# Designing a minibinder against a Herbaspirillum DUF600 family protein

The target was a DUF600 family protein from Herbaspirillum.

Target sequence: MDSNFHIDNEKIYEEVFNILAELAVEPWDYLQVSGAILNKNLSEVMTIQGSSEGRIEDIPIGWKIFDIQDLVIHLRKMFLESTGQRIWGFKFDFFKSGKFTAQFDYEKPINFDEEDDFIN

Starting binder sequence: SKFSRKKMSYEEILELLEKLMEKFDSEKKPLDSDSKSNNAEELLEDPSVKQFAIHLKVDGKDVILQIQKRKDGFVIVNVWGDYTIEELEKIVSQ

Here is the predicted structure of the unmutated complex.
């Protein structure tokens, strides 16, 4: 069951990158997305583009933020199924060189609202 | 705080949303329904809509509020962008 974890994760990262890159305004040297992963939604999401010279600008992501949300919530499911660990936060950096880094937070936010589980 | 989830009455949330949409370019999207409701009041009152989002342009930046209906009120469960709920409330109270 875990044999496809790495390959399936890379498809998610690639799709997130495609969304960011489509909407980012060139020139940029790196794209970044970060946020908290709650039960049914992301929170505190930042989508930025930056240069090696230090310029940082928001990506005009608009409604596509909800596509990002669906991808990241799916990624949480994959982590839980393959490793038994739930991710509560993430940060992806995509460099124009092709380098990609991912960081994950495994601690539940202190202000997490348990009612998120009961809305639907 | 963006994580803070103050429960709001119908009147409180409607007043906030109407003031924001009056002040800023905005767009609405029901998140769990095919509703064709066109304004904040219709979205809040439509029983087929359990949550929706409002997309605002605040000083050229994207801000999205995600609102969920609860048994006895409404909650802004997310603010996407560089603003907190408190900052948005200040902007519209001035």
């Amino acid at each position: 069951m875990d044999s496809n974890f790495h390959i399936d994760n890379e498809k998610i990262y690639e799709e997130v990158f495609n969304i960011l890159a489509e909407l980012a305004v060139e020139p940029w040297d790196y794209l970044q997305v970060s946020g908290a992963i709650l039960n049914k939604n992301l929170s505190e999401v930042m989508t930025i583009q930056g240069s090696s010279e230090g310029r940082i600008e928001d990506i005009p992501i608009g409604w596509k933020i909800f596509d990002i949300q669906d991808l990241v919530i799916h990624l949480r499911k994959m982590f839980l199924e393959s490793t038994g660990q739930r991710i509560w936060g993430f940060k992806f950096d995509f460099f124009k060189s092709g380098k990609f880094t991912a960081q994950f937070d495994y601690e539940k936010p202190i202000n997490f609202d348990e009612e998120d589980d009961f809305i639907n | 705080s963006k994580f803070s989830r103050k429960k709001m009455s119908y009147e409180e949330i409607l007043e906030l949303l109407e003031k924001l949409m009056e002040k800023f370019d905005s767009e609405k999207k029901p998140l769990d329904s095919d509703s064709k409701s066109n304004n904040a009041e219709e979205l809040l009152e439509d029983p087929s809509v359990k949550q929706f989002a409002i997309h605002l342009k605040v000083d050229g930046k994207d801000v999205i509020l995600q609102i969920q209906k609860r048994k006895d009120g409404f909650v802004i469960v997310n603010v996407w962008g560089d603003y907190t709920i408190e900052e948005l409330e200040k902007i519209v109270s001035q």

Every structure and binding outcome described here was predicted by computation, not measured.

## Q68->P

The starting binder was the first baseline. Its Q68, on strand 4, only brushed target N41 and D116. With Q68->P, predicted binding was reduced, and the complex could not be modelled reliably. Proline lacks a backbone NH and fits poorly within strands, so it may have disturbed the binder's sheet.

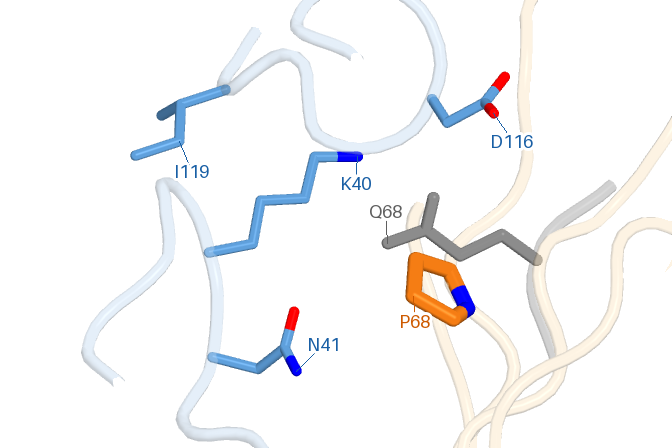
Q68->P near target N41 and D116, with the old side chain gray, the new one orange and target residues blue. These views use one predicted model apiece and draw its polar contacts as dashes; the discussion ignores those that don't recur across predictions.

## Q68->E

Q68->E put a negative charge at the same lightly contacting position. Predicted binding was essentially unchanged, and the baseline was kept. The pose was again uncertain, so this was only weak evidence that glutamate was tolerated near target D116.

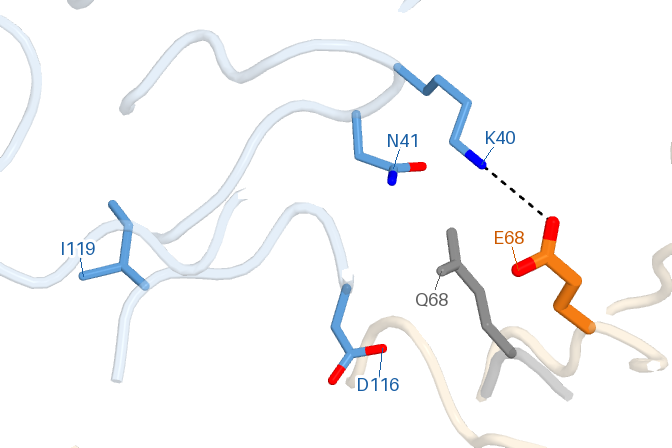
Q68->E with target K40, N41, D116 and I119.

## D62->E + D72->E

Binder D62, on strand 4, grazed target P60, I61 and G62, while D72 sat in a loop without lasting target contact. Lengthening both was computed to be favorable, and this design became the baseline.

Neither glutamate held a contact, but the interface adjusted elsewhere. Binder H55 gained a hydrogen bond to target W63, and binder V77 met target N41. Binder D82 no longer lay near the like charge of target D58, while binder W80 lost target V45. These adjustments may explain the gain, which could not be assigned to either mutation.

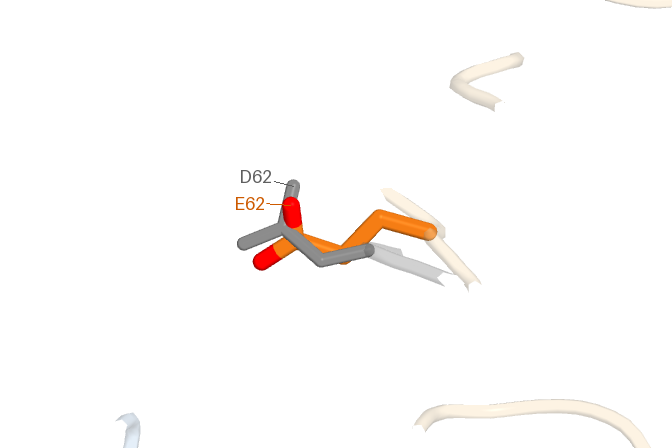
D62->E, with the old binder overlaid on the new pose and no target residue near enough to draw.

## F3->V

Binder F3, in the N-terminal loop, rested against target A36, S43, E44 and P109. F3->V left predicted binding about the same and was not adopted. Valine kept none of those contacts, suggesting that the ring had contributed little despite its many neighbors.

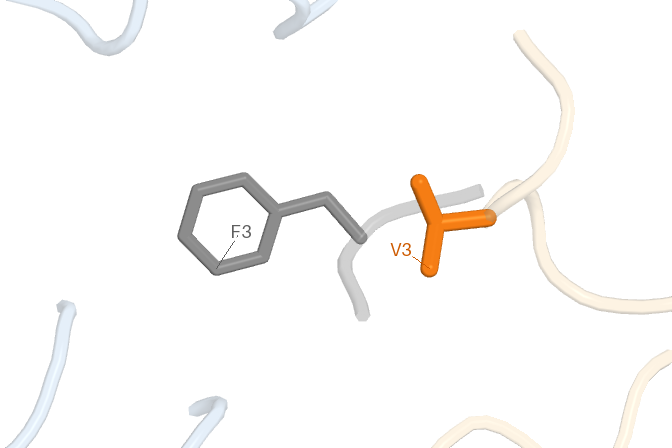
F3->V, with the old binder overlaid on the new pose and no target residue in range.

## R5->E

Binder R5, on strand 1, had formed a salt bridge with target D116 in the starting design but had no stable partner in the current baseline. Reversing its charge improved predicted binding, and R5->E was carried forward. The glutamate just reached target L38, and binder F3 traded target E44 for L38. These small changes did not clearly explain the gain.

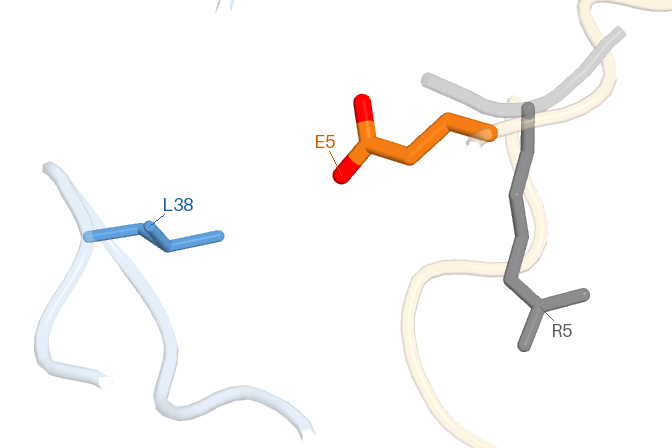
R5->E beside target L38.

## S1->A + E27->L

Binder S1 lightly touched target E44, and E27, on strand 2, lay against target W63. The double mutant was a poorer predicted binder and was dropped. A1 grazed target S43, binder K2 picked up target E44, and L27 made only marginal contact with W63. Weaker packing on the tryptophan was a plausible cause, though neither mutation was tested alone.

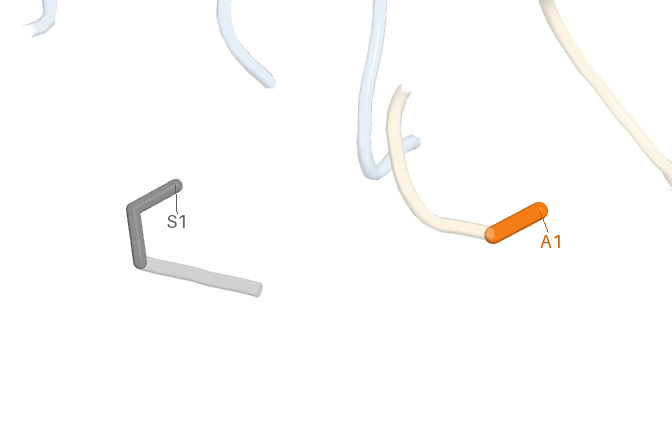
S1->A, with the old binder overlaid on the new pose and no target residue close by.

## A53->L

Binder A53, on strand 3, sat against W63 and F66, aromatic residues of a target helix. A53->L was computed to be strongly unfavorable, leaving the baseline in place. No dependable pose emerged. Leucine suits aromatic neighbors chemically, but there was probably no room for it here.

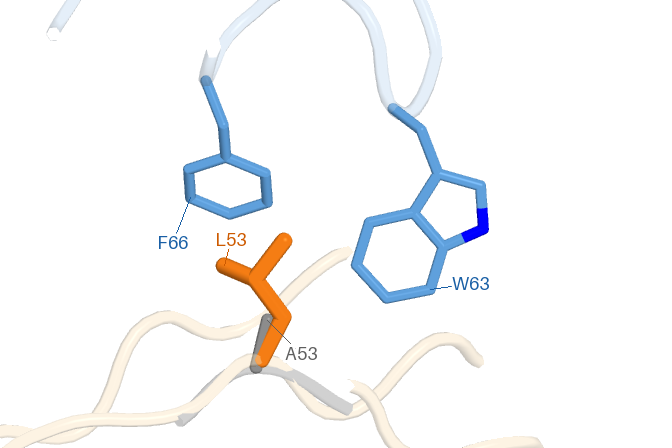
A53->L overlaid on the earlier design's pose, with target W63 and F66.

## R70->M + K71->Q

In a binder loop, R70 lay along target D116 and D117 and formed a salt bridge with D116, while K71 skimmed target F118. Predicted binding fell with R70->M + K71->Q, and the pair was discarded. The binder's placement was uncertain. Removing positive charge beside an acidic target loop was a likely cost, although the two mutations could not be separated.

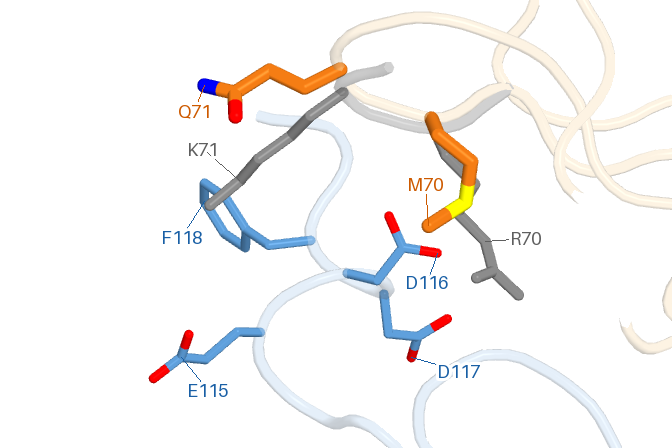
R70->M + K71->Q overlaid on the earlier design's pose, with target E115, D116, D117 and F118.

## L31->R

Binder L31 reached from a loop onto target F66. L31->R gave a much poorer predicted binder and was not kept. Without a trustworthy pose, the cause could only be inferred: a long, charged side chain probably made a poor substitute for leucine's nonpolar cover of the ring.

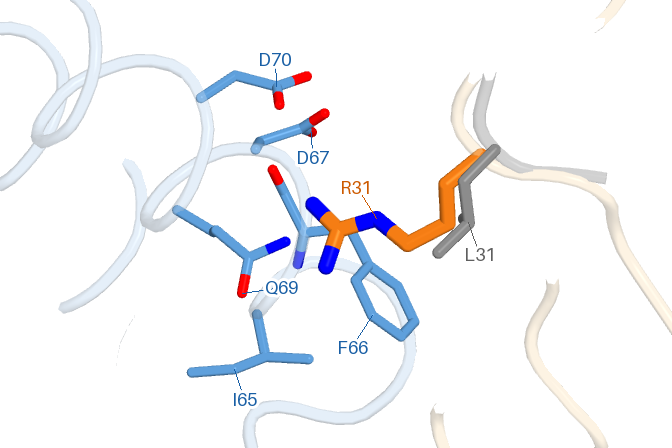
L31->R overlaid on the earlier design's pose, with target I65, F66, D67, Q69 and D70.

## R70->S

R70->S changed only the binder arginine that contacted target D116 and D117. Predicted binding was sharply reduced, so the baseline stood. The complex had no well-defined arrangement, but this single mutation showed that position 70 mattered to the prediction. Serine lacks both the charge and the reach of arginine. Methionine retains some reach, which might explain the milder loss in the earlier pair.

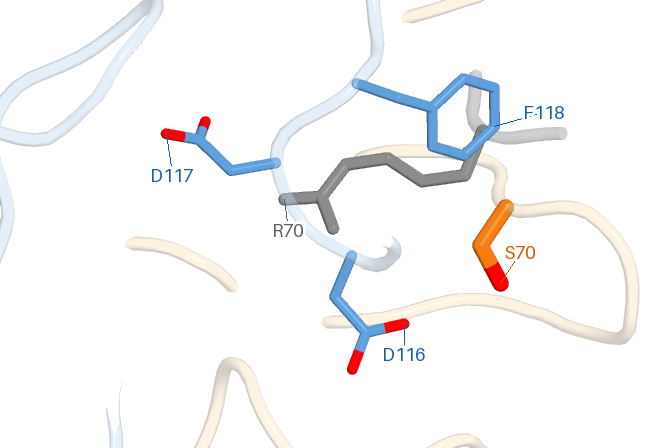
R70->S with target D116, D117 and F118.

## H55->E + W80->Y

Binder H55, on strand 3, lay against target W63 and hydrogen-bonded to it. Binder W80, on strand 5, contacted target I65 and F66. Together, H55->E + W80->Y were computed to be unfavorable and were set aside.

E55 preserved both interactions with W63, Y80 added target V45 to its partners, and binder N78 gained a hydrogen bond to the backbone of target E44. The contacts alone did not account for the loss. One possibility was the cost of partly burying a charge against the tryptophan.

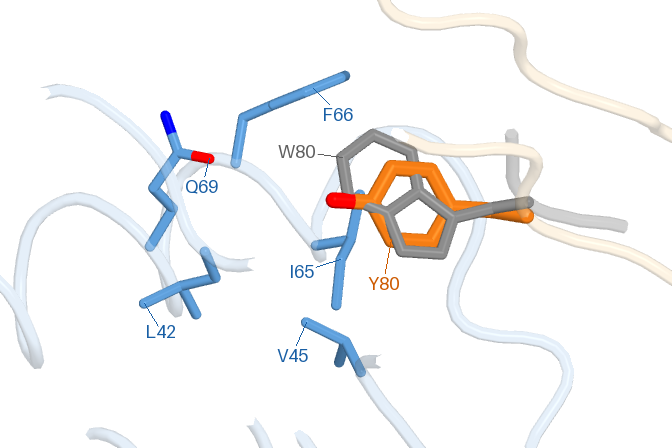
W80->Y with target L42, V45, I65, F66 and Q69.

## I64->S + K71->Q

Binder I64, on strand 4, covered target G62, W63 and F66, whereas K71 had only a glancing contact with target F118. This pair greatly reduced predicted binding and was rejected. No reliable pose was found. Serine would leave much of the aromatic patch uncovered, making I64->S the likelier cause, though K71->Q may have contributed.

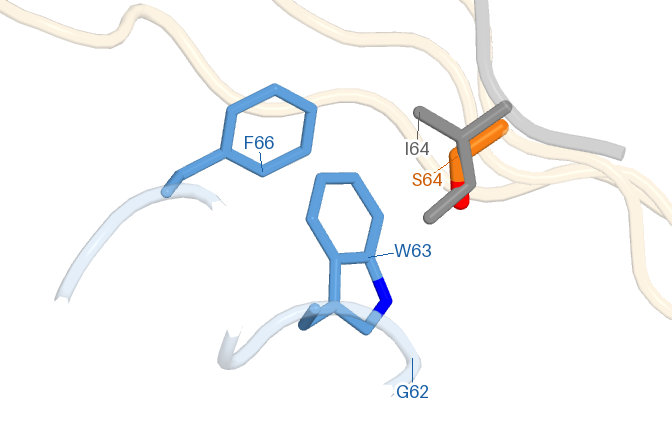
I64->S with target G62, W63 and F66.

## H55->L + W80->Y

Binder H55 still hydrogen-bonded to and lay against target W63, and binder W80 still touched target I65 and F66. H55->L + W80->Y produced a far better predicted binder, which became the baseline.

L55 nestled against target G62 and W63. Y80 settled among target V45, M46, T47, I61 and I65, hydrogen-bonding to T47 and the backbone of I59. Binder E62, introduced earlier, now lay against target P60 and hydrogen-bonded to the backbone of target I61 and G62. Binder F3 lost target L38.

This design differed from H55->E + W80->Y only at position 55, so leucine was much preferred to glutamate alongside Y80. A nonpolar fit against the helix probably let the tyrosine and E62 reach their new partners. Whether leucine would have helped without the tyrosine was not tested.

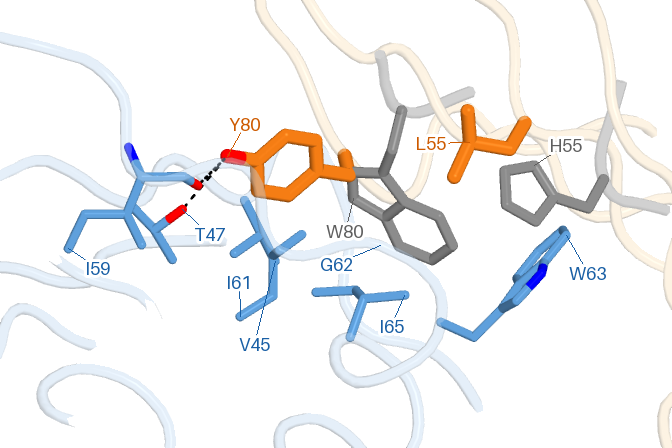
H55->L + W80->Y with target V45, T47, I59, I61, G62, W63 and I65.

## A53->V

In the new baseline, binder A53 still faced target W63 and F66. Predicted binding dropped steeply with A53->V, and alanine was retained.

Valine touched both rings, but binder I64 lost target F66 and binder V79 lost target I65. New contacts from binder F3 and S4 did not compensate. Together with A53->L, this suggested that extra bulk at position 53 held neighboring residues away from the helix.

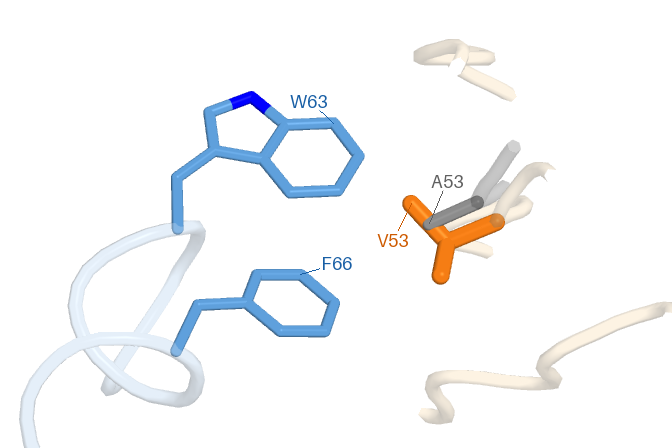
A53->V against target W63 and F66.

## K2->N + Y80->F

Binder K2 grazed target E44. Binder Y80 filled the site around target V45, T47 and I61, with hydrogen bonds to T47 and the I59 backbone. The pair was computed to be highly unfavorable and was not carried forward.

The pose shifted, and the binder's N terminus moved toward target I110. F80 touched target V45, I65 and F66 without either hydrogen bond. Binder L55 lost target G62, and binder E62 lost target P60 and its bond to I61. The tyrosine hydroxyl had probably anchored the pose, although K2->N was not ruled out.

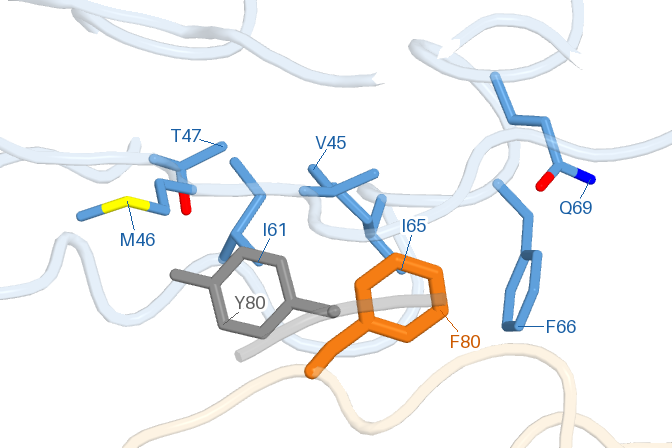
Y80->F with target V45, M46, T47, I61, I65, F66 and Q69.

## E62->L + I64->Y

Binder E62 contacted target P60 and hydrogen-bonded to the backbone of I61 and G62. Binder I64 lay against target G62, I65 and F66. Changing both made a much poorer predicted binder, and the baseline stayed.

L62 found no lasting partner. Y64 kept the isoleucine's neighbors and added a hydrogen bond to the target G62 backbone, but binder L55, V79 and D82 lost target G62, I65 and M46, respectively. The missing glutamate bonds, crowding by the larger ring, or both could have been responsible.

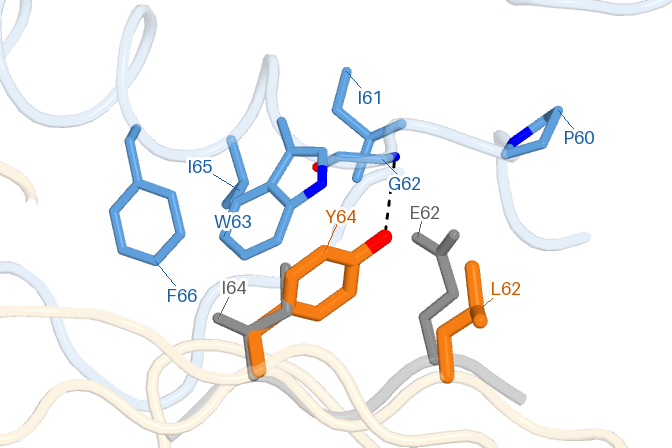
E62->L + I64->Y with target P60, I61, G62, W63, I65 and F66.

## K7->Q + V79->S

Binder K7, on strand 1, formed a salt bridge with target D116. Binder V79, on strand 5, made backbone hydrogen bonds to target E44 and V45, and its side chain touched target I65. Predicted binding was reduced, and these mutations were left out.

Q7 lost the salt bridge, while S79 kept the backbone bonds but lost I65. Either loss could have mattered, and preserving the backbone pairing was evidently not enough.

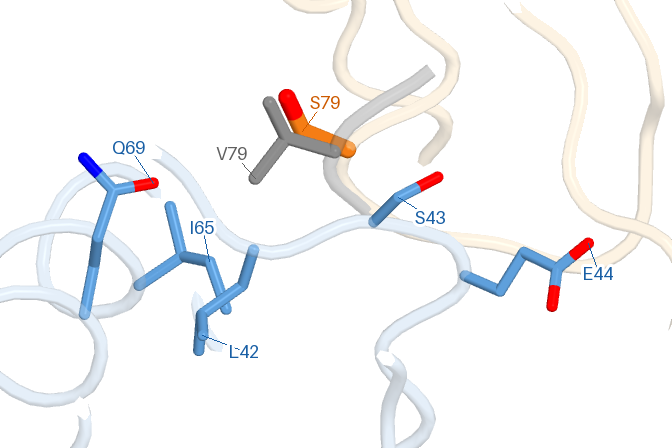
V79->S with target L42, S43, E44, I65 and Q69.

## The resulting design

The best design carried R5->E + H55->L + D62->E + D72->E + W80->Y. It was a far better predicted binder than the starting design, with a confidently modelled interface.

Final binder sequence: SKFSEKKMSYEEILELLEKLMEKFDSEKKPLDSDSKSNNAEELLEDPSVKQFAILLKVDGKEVILQIQKRKEGFVIVNVYGDYTIEELEKIVSQ

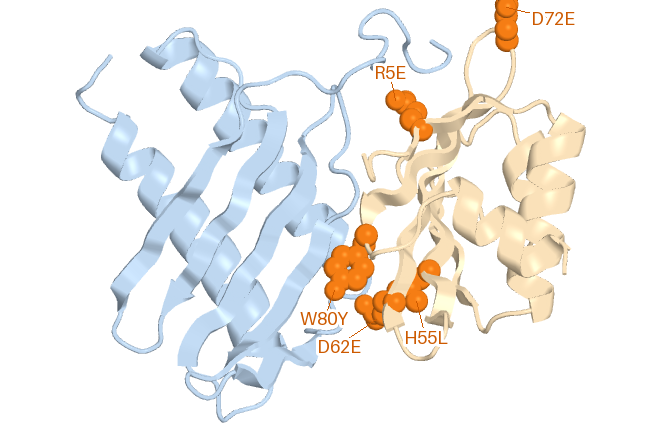
The whole final complex, with the target pale blue, the binder pale orange and side chains that differ from the start as orange spheres.

## What this target wants from a binder

At the target helix bearing W63, I65 and F66, the predictions favored closely fitted nonpolar side chains: binder L31, A53, L55 and I64. Size mattered, since both valine and leucine were strongly unfavorable at 53. Arginine at 31, glutamate at 55 and designs with serine or tyrosine at 64 also fared poorly.

Along the target stretch from E44 to T47, the favored design paired its backbone through binder N78, V79 and G81, with V79 also contacting target I65. Binder Y80 supplied both a ring and a hydrogen-bonding hydroxyl, and binder E62 bonded to the target backbone at I61 and G62. Designs replacing V79, Y80 or E62 lost predicted binding, though each carried a second mutation.

At the acidic loop around target D116, the predictions favored a long, positively charged side chain at binder position 70 and, less certainly, at 7. They argued against proline at binder position 68, while the aromatic ring at binder position 3 appeared dispensable when tested.